# Reading nanobody mutations against a bacterial monooxygenase

The nanobody covers a largely hydrophobic surface of a bacterial antibiotic biosynthesis monooxygenase, made of helices, strands and loops that carry several charged residues. Nothing here is measured: all structures and outcomes are computed predictions.

Target sequence: MTESKTRYGFTGSFKTKPGKGADMIAILLQAAESVRTAKGCHLYIISQDEKDPDNIHVFETWDSREDHDNSLKMEDSKGLIAQAMPLLEGKPQGMSLKVFGGAGLK

Starting nanobody: QWQLVESGGGLVQAGGSLRLSCTASGFTFSALVMGWYRQTAGNEREWVAFIDTDGITKYADSVKGRFTISRDNAKNTVYLQMNSLKPEDTAVYYCAALAAYSIFDFHWGQGTPVTVSS

Backbone model:
């Protein structure tokens, strides 16, 4: 009996201060470039709600939860985080996922 | 399995102090940016303070000079010292954790209520 390969995923949404959605997206895309060098990251997708430009969605997949959590040691993003955290408001939502695969995942 | 557990909330008279704590597990804590948010009834959650991995802090204008965020990496804990409390500080206070390039996924506790009576 062979255990299926599963990966760690995360899906979340958060709201920015009014009119700050585009600013947040620019920050997130810059940080997404940094994640290209992170061990175990497979997808890192930034989306905006079509009906609410200040509602931002993130979808991520990683080899493991450990790789996701270890990404916290990367130094590149401090300035980006300092810009992002003050822009957040609203009720945060998020979910950790078991990822079994899909079109677009290797 | 990320877990953030807040404590230290309660009822306090105006002018008083409280210290909130948030203990993180399932993370590499020293690599987290930690923050506090608060939410009053009928309003969106607002940012209060953060502390980065180097210990650099920032505060919302409404709490500057009264609140101090700090961290103890050996105990996986972030603190919010709240002094000179005002009735306007009444809110549910939420601990938040953010990874460097996971800045796009925010991890939140369930919150600890703080009530400041006049």
């Amino acid at each position: 009996m062979t255990e299926s390969k599963t990966r760690y995923g995360f899906t979340g949404s958060f709201k920015t201060k009014p009119g700050k959605g585009a600013d947040m997206i620019a920050i997130l895309l810059q940080a997404a470039e940094s994640v290209r060098t992170a061990k175990g990251c497979h997808l890192y997708i930034i989306s905006q709600d079509e009906k609410d430009p200040d509602n931002i969605h993130v979808f991520e997949t990683w080899d493991s939860r450990e790789d996701h959590d270890n990404s916290l040691k990367m130094e590149d993003s401090k300035g980006l985080i300092a810009q992002a955290m003050p822009l957040l408001e609203g009720k945060p939502q998020g979910m950790s996922l078991k990822v079994f695969g899909g079109a677009g995942l290797k | 399995q990320w877990q953030l557990v807040e404590s230290g909330g309660g009822l306090v008279q105006a002018g008083g102090s409280l210290r909130l704590s948030c203990t993180a597990s399932g993370f590499t804590f020293s690599a987290l940016v930690m923050g506090w948010y608060r939410q009053t009834a009928g309003n969106e959650r607002e940012w209060v303070a953060f502390i980065d991995t180097d210990g650099i802090t920032k505060y919302a204008d409404s709490v500057k000079g009264r609140f101090t965020i700090s961290r103890d990496n050996a105990k996986n804990t972030v603190y919010l010292q709240m002094n000179s409390l005002k009735p306007e500080d009444t809110a549910v206070y939420y601990c938040a954790a953010l990874a460097a390039y996971s800045i796009f996924d925010f991890h939140w506790g369930q919150g600890t209520p703080v009530t400041v009576s006049s």

Numbering is sequential along each chain and follows no antibody scheme. Initially, nanobody CDR3 contacts target residues including F10, L28 and V58, while V33, Y37, W47 and F50 meet the target helix spanning I81 to P86. Below, mutated residues belong to the nanobody and their contact partners to the target. Each mutant is built from and compared with the incumbent, the best design so far.

## 1. F106A

In CDR3, F106 rests on target M85 and L88. What happens when it shrinks to alanine?

The mutation is predicted to be neutral, and the starting design stays. The ring may be dispensable here, though the mutant's pose is uncertain.

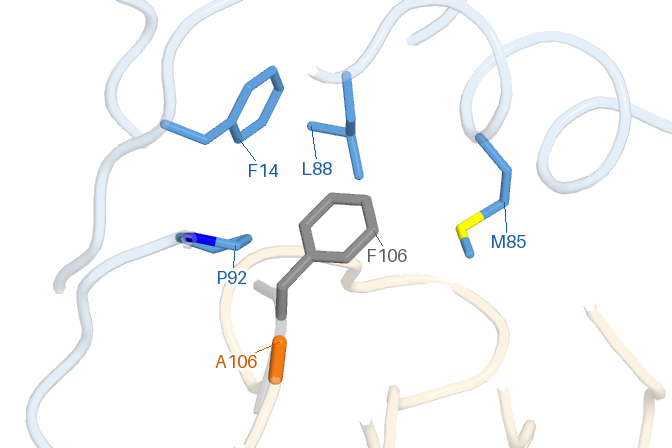
F106A near target M85 and L88, with the old side chain gray, the new one orange and target residues blue. Only one of the repeated predictions is pictured each time, with dashes for its possible hydrogen bonds; the text counts only contacts that most of the models share.

## 2. S102P, D105L, F106D

S102 hydrogen-bonds to target H68, D105 touches F10, and F106 touches M85 and L88. How does replacing all three fare?

It is predicted to be deleterious. No reliable pose emerges, but proline could strain CDR3, and aspartate may suit those hydrophobic partners poorly.

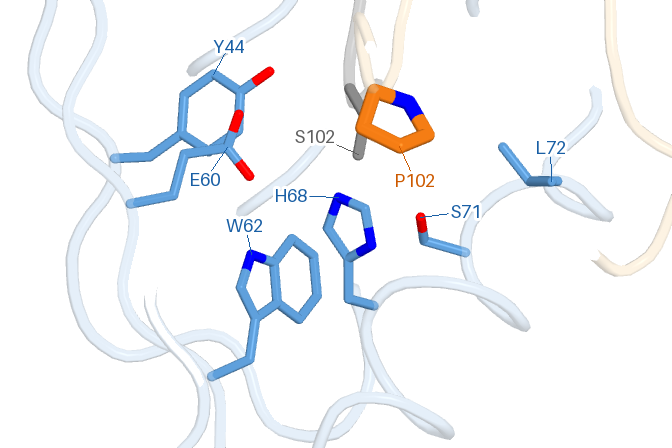
S102P, overlaid on the earlier pose, near target H68, S71 and L72.

## 3. A99M, S102M, D105G

These CDR3 positions contact target L72, H68 and F10, respectively. What do two methionines and a glycine do?

Together they are predicted to be deleterious. Added bulk or a floppier loop might be responsible, but the placement is too uncertain to tell.

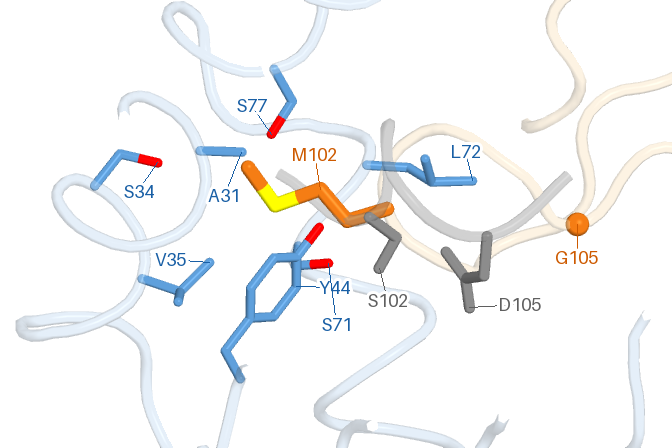
S102M and D105G, with target Y44, S71 and L72.

## 4. L98F, Y101F, D105V

In CDR3, L98 touches target I81 and M85, and D105 touches F10. Y101 meets V35, S71 and M74, with a backbone hydrogen bond to Y44. What follows from two phenylalanines and a valine?

The predicted effect is neutral. F98 keeps the same partners, F101 meets A31, S34, V35, M74 and D76, and V105 meets H68 and L72. Gains and losses may cancel.

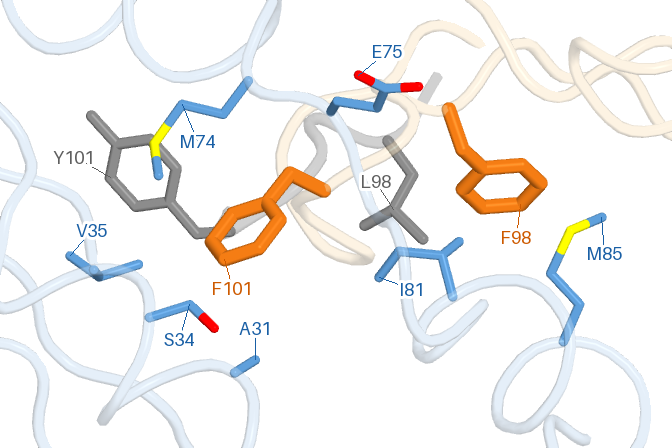
Y101F and L98F, with target V35, M74, I81 and M85.

## 5. D105V

What if valine alone replaces the aspartate lying against target F10?

This is also predicted to be neutral, with no dependable pose. The charge appears unnecessary.

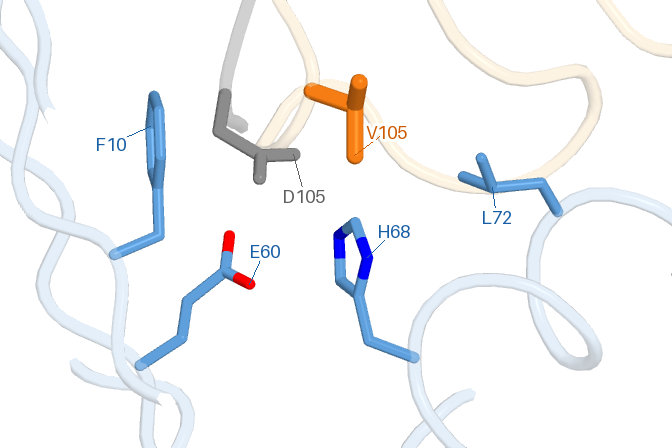
D105V near target F10, H68 and L72.

## 6. K58F, Y101L, F104L

K58 in CDR2 has no consistent partner, Y101 meets target V35, Y44, S71 and M74, and F104 in CDR3 touches L28 and V58. How do these hydrophobic replacements fare?

They are predicted to be neutral. F58 reaches A82, L101 touches M74 and D76, and L104 lies on strand residues F10, G12, F14 and V58, apparently an even trade.

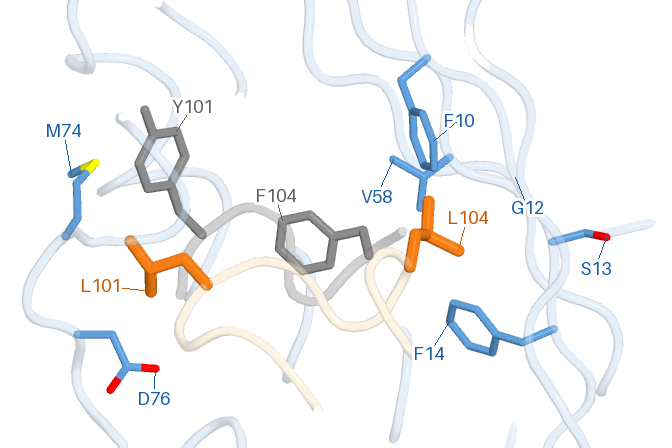
Y101L and F104L, with target F10, F14, V58, M74 and D76.

## 7. F27I, G35D, F106M

In CDR1, F27 has no stable contact and G35 grazes target M85, while F106 lies on M85 and L88. What comes of changing them together?

The mutant is predicted to be deleterious, and its pose is unresolved. A charge near hydrophobic M85 is one possible cause.

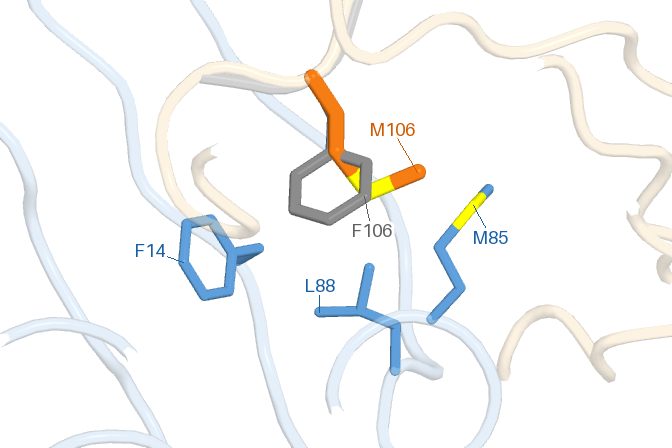
F106M, overlaid on the earlier pose, near target F14, M85 and L88.

## 8. L98I

L98 sits against target I81 and M85. Does swapping it for its isomer matter?

L98I is predicted to be strongly beneficial and gives a new incumbent. I98 keeps both partners, but the nanobody shifts: its K58 gains target P86, its F104 gains P92 and Q93, and its Y101 loses V35, Y44 and S71. Branching closer to the backbone may reposition CDR3.

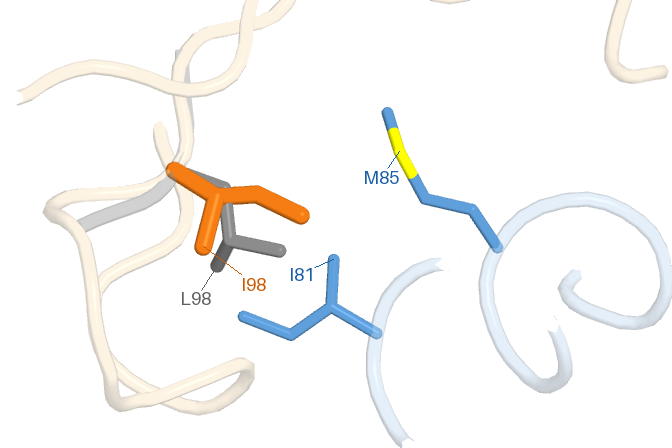
L98I beside target I81 and M85, with the old nanobody overlaid on the new pose.

## 9. F104L

F104 now touches target F10, G12, F14, V58, P92 and Q93. How does leucine compare?

It is predicted to be strongly deleterious. L104 contacts F10 through S13 and V58, giving up F14, P92 and Q93. The pose shifts, and nanobody D54 loses its salt bridge to target K78. These losses may go uncompensated here.

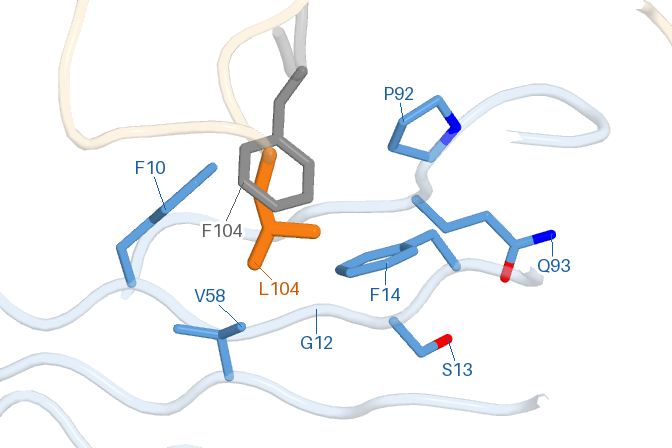
F104L among target F10, F14, V58, P92 and Q93.

## 10. A31V, T53V, F104L

Nanobody A31 in CDR1 lacks a steady partner, T53 in CDR2 brushes target K78, and F104 spans the strands, P92 and Q93. What if two valines accompany the leucine?

The combination is predicted to be beneficial, and all three mutations join the incumbent. V31 contacts K73 and E75, V53 skims E75 through S77, and L104 covers F10, T11, G12, V58, Q93 and G94. The salt bridge again disappears, but the shifted pose brings nanobody F27 and A99 onto target L72. Since F104L alone loses, one or both valines probably make this arrangement favorable.

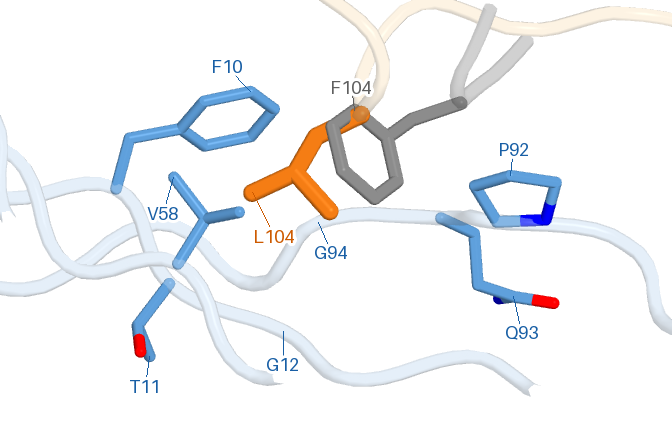
F104L among target F10, T11, G12, V58 and G94.

## 11. D105S

D105 now lies against target F10 and L72. What does serine do?

Predicted to be beneficial, D105S is carried forward. S105 has no lasting contact, so the gain may come from removing a charge beside hydrophobic residues. D105V is neutral in the starting design, suggesting that the pose or serine's small, polar character also matters.

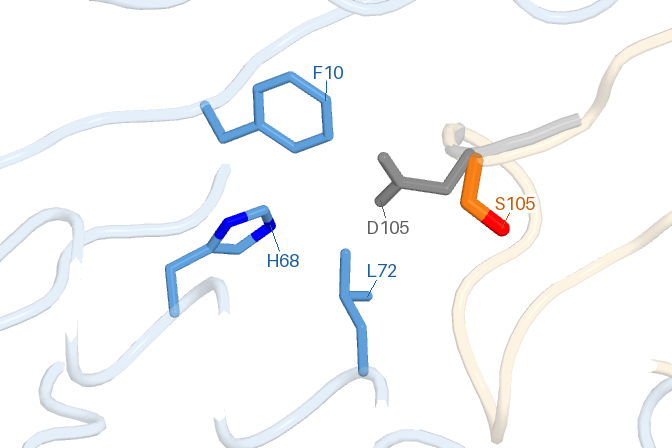
D105S near target F10, H68 and L72.

## 12. M34L, Y101L, I103P

M34 in CDR1 grazes target M85. In CDR3, Y101 touches target A31, S34, V35, M74 and D76, and I103 touches F14, L28, L88 and P92. How do two leucines and a proline fare?

The predicted result is deleterious. L34 remains marginal, L101 moves to F14, L28 and L80, and P103 meets F10, G12, F14, P92 and Q93. The accompanying shift costs CDR1 contacts with target L72, K73 and A82, which may explain the decline.

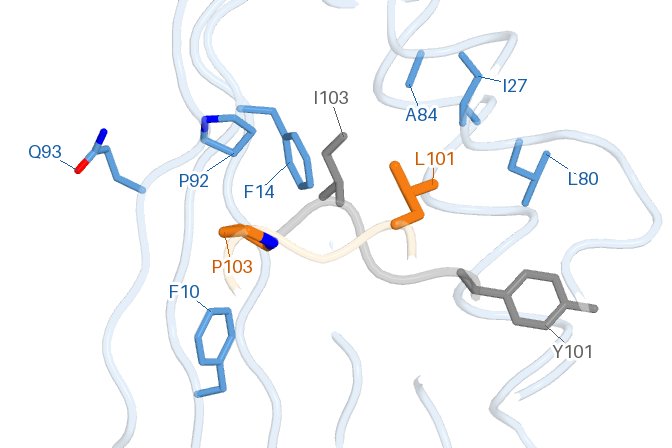
Y101L and I103P, with target F10, F14, L80 and P92.

## 13. L104F

L104 rests on target F10, T11, G12, V58 and G94. What happens if phenylalanine returns?

The reversal is predicted to be deleterious. The ring reaches S13, F14, P92 and Q93, while nanobody I103 loses P92. In this pose, the larger side chain may compete with its neighbor.

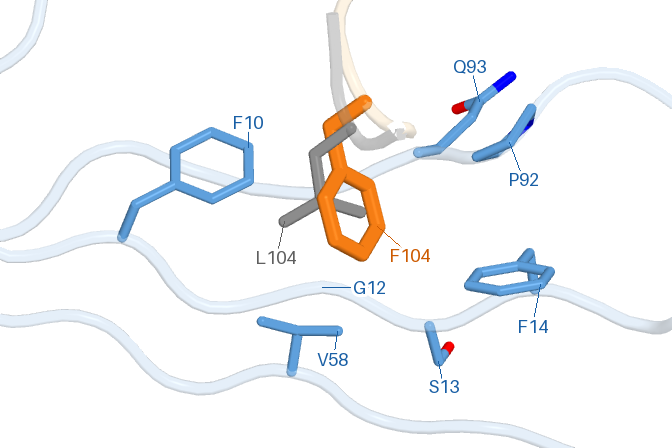
L104F among target F10, F14, V58 and P92.

## 14. A100R, I103W, L104E

In CDR3, A100 touches target L72 and M74, I103 meets F14, L28, L88 and P92, and L104 covers the strands. What do two charges and a tryptophan bring?

They are predicted to be strongly deleterious. R100 hydrogen-bonds to the M74 backbone, W103 contacts F10, F14, L28, I81 and A84, and E104 forms hydrogen bonds to Y8 and S96 and a salt bridge to R65. These gains probably cannot repay the lost strand packing or the cost of burying charge.

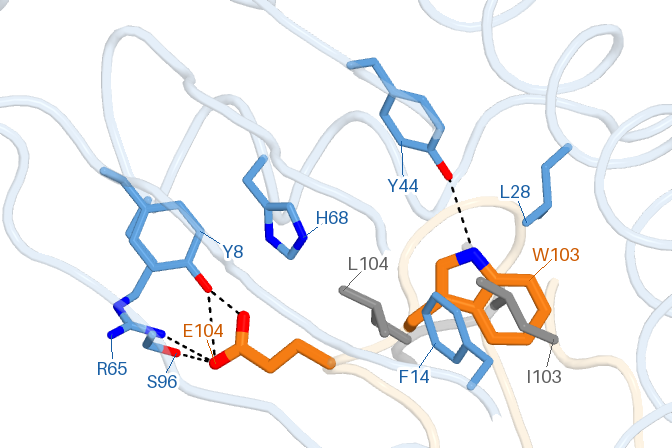
I103W and L104E, with target Y8, F14, L28, R65 and S96.

## 15. G35L, Y101T, S102H

G35 skims target M85, Y101 lies between the A31–V35 and M74–D76 stretches, and S102 lightly contacts F10, L72 and others. How does this redistribution of bulk fare?

A strongly deleterious effect is predicted. L35 contacts M85, T101 touches M74, H102 meets V35, W62 and L72, and both polar replacements hydrogen-bond to S71. The pose shifts, and framework Y37 loses its packing and hydrogen bond with target M85, plausibly an important anchor.

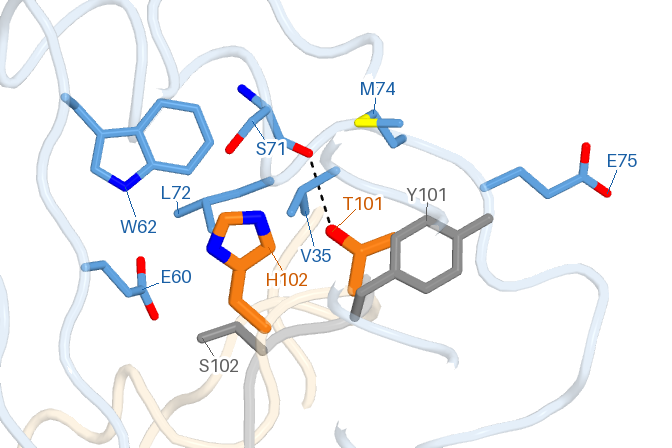
Y101T and S102H, with target V35, W62, S71 and M74.

## 16. K58N, I98L, L104F

K58 brushes target Q83, I98 touches I81 and M85, and L104 lies on the strands. What does asparagine plus two reversions do?

The set is predicted to be strongly deleterious. N58 has no regular partner, L98 keeps both contacts, and F104 reaches P92 as nanobody I103 loses L28 and P92. The earlier single mutations suggest that both reversions contribute.

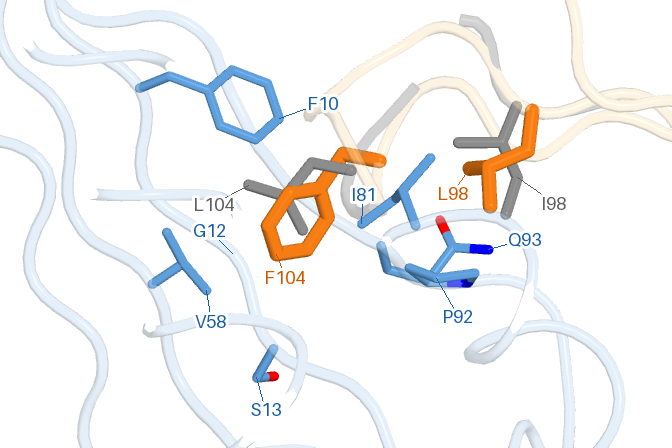
L104F and I98L, with target F10, V58, I81 and P92.

## 17. V53I

V53 only just reaches target D76. Does an extra carbon matter?

The change is predicted to be neutral, so the incumbent stands. I53 contacts E75 and D76, but these acidic partners probably offer little to a hydrophobic side chain.

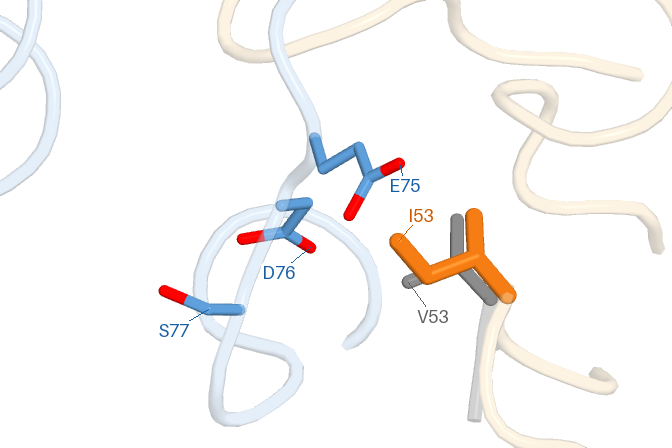
V53I near target E75, D76 and S77.

## What the predictions favor

The best design carries A31V, T53V, L98I, F104L and D105S. It is predicted to be far better than the start, with a confidently modelled interface.

Final nanobody: QWQLVESGGGLVQAGGSLRLSCTASGFTFSVLVMGWYRQTAGNEREWVAFIDVDGITKYADSVKGRFTISRDNAKNTVYLQMNSLKPEDTAVYYCAAIAAYSILSFHWGQGTPVTVSS

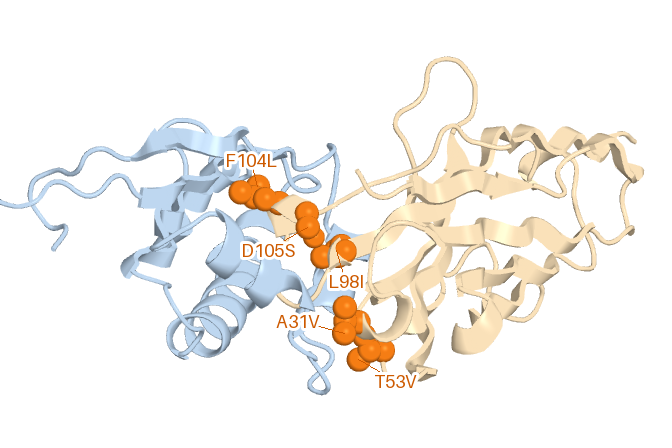
The final complex, with the target pale blue, the nanobody pale orange and mutated side chains as orange spheres.

The predictions favor hydrophobic packing on the target's I81–P86 helix by nanobody V33, Y37, W47, F50 and I98, with Y37 hydrogen-bonding to the M85 backbone. Isoleucine at 98 gives the clearest single gain.

On the target's strands, they favor nanobody I103 and L104, although leucine wins only alongside V31 and V53. Small, uncharged serine suits position 105. Y101 and F106 supply aromatic packing, though neither appears essential in the starting design.

They disfavor combinations that put charge at nanobody positions 35, 100, 104 or 106, proline at 102 or 103, or bulk at 35 or 102, although no single mutation in those groups can be assigned the blame.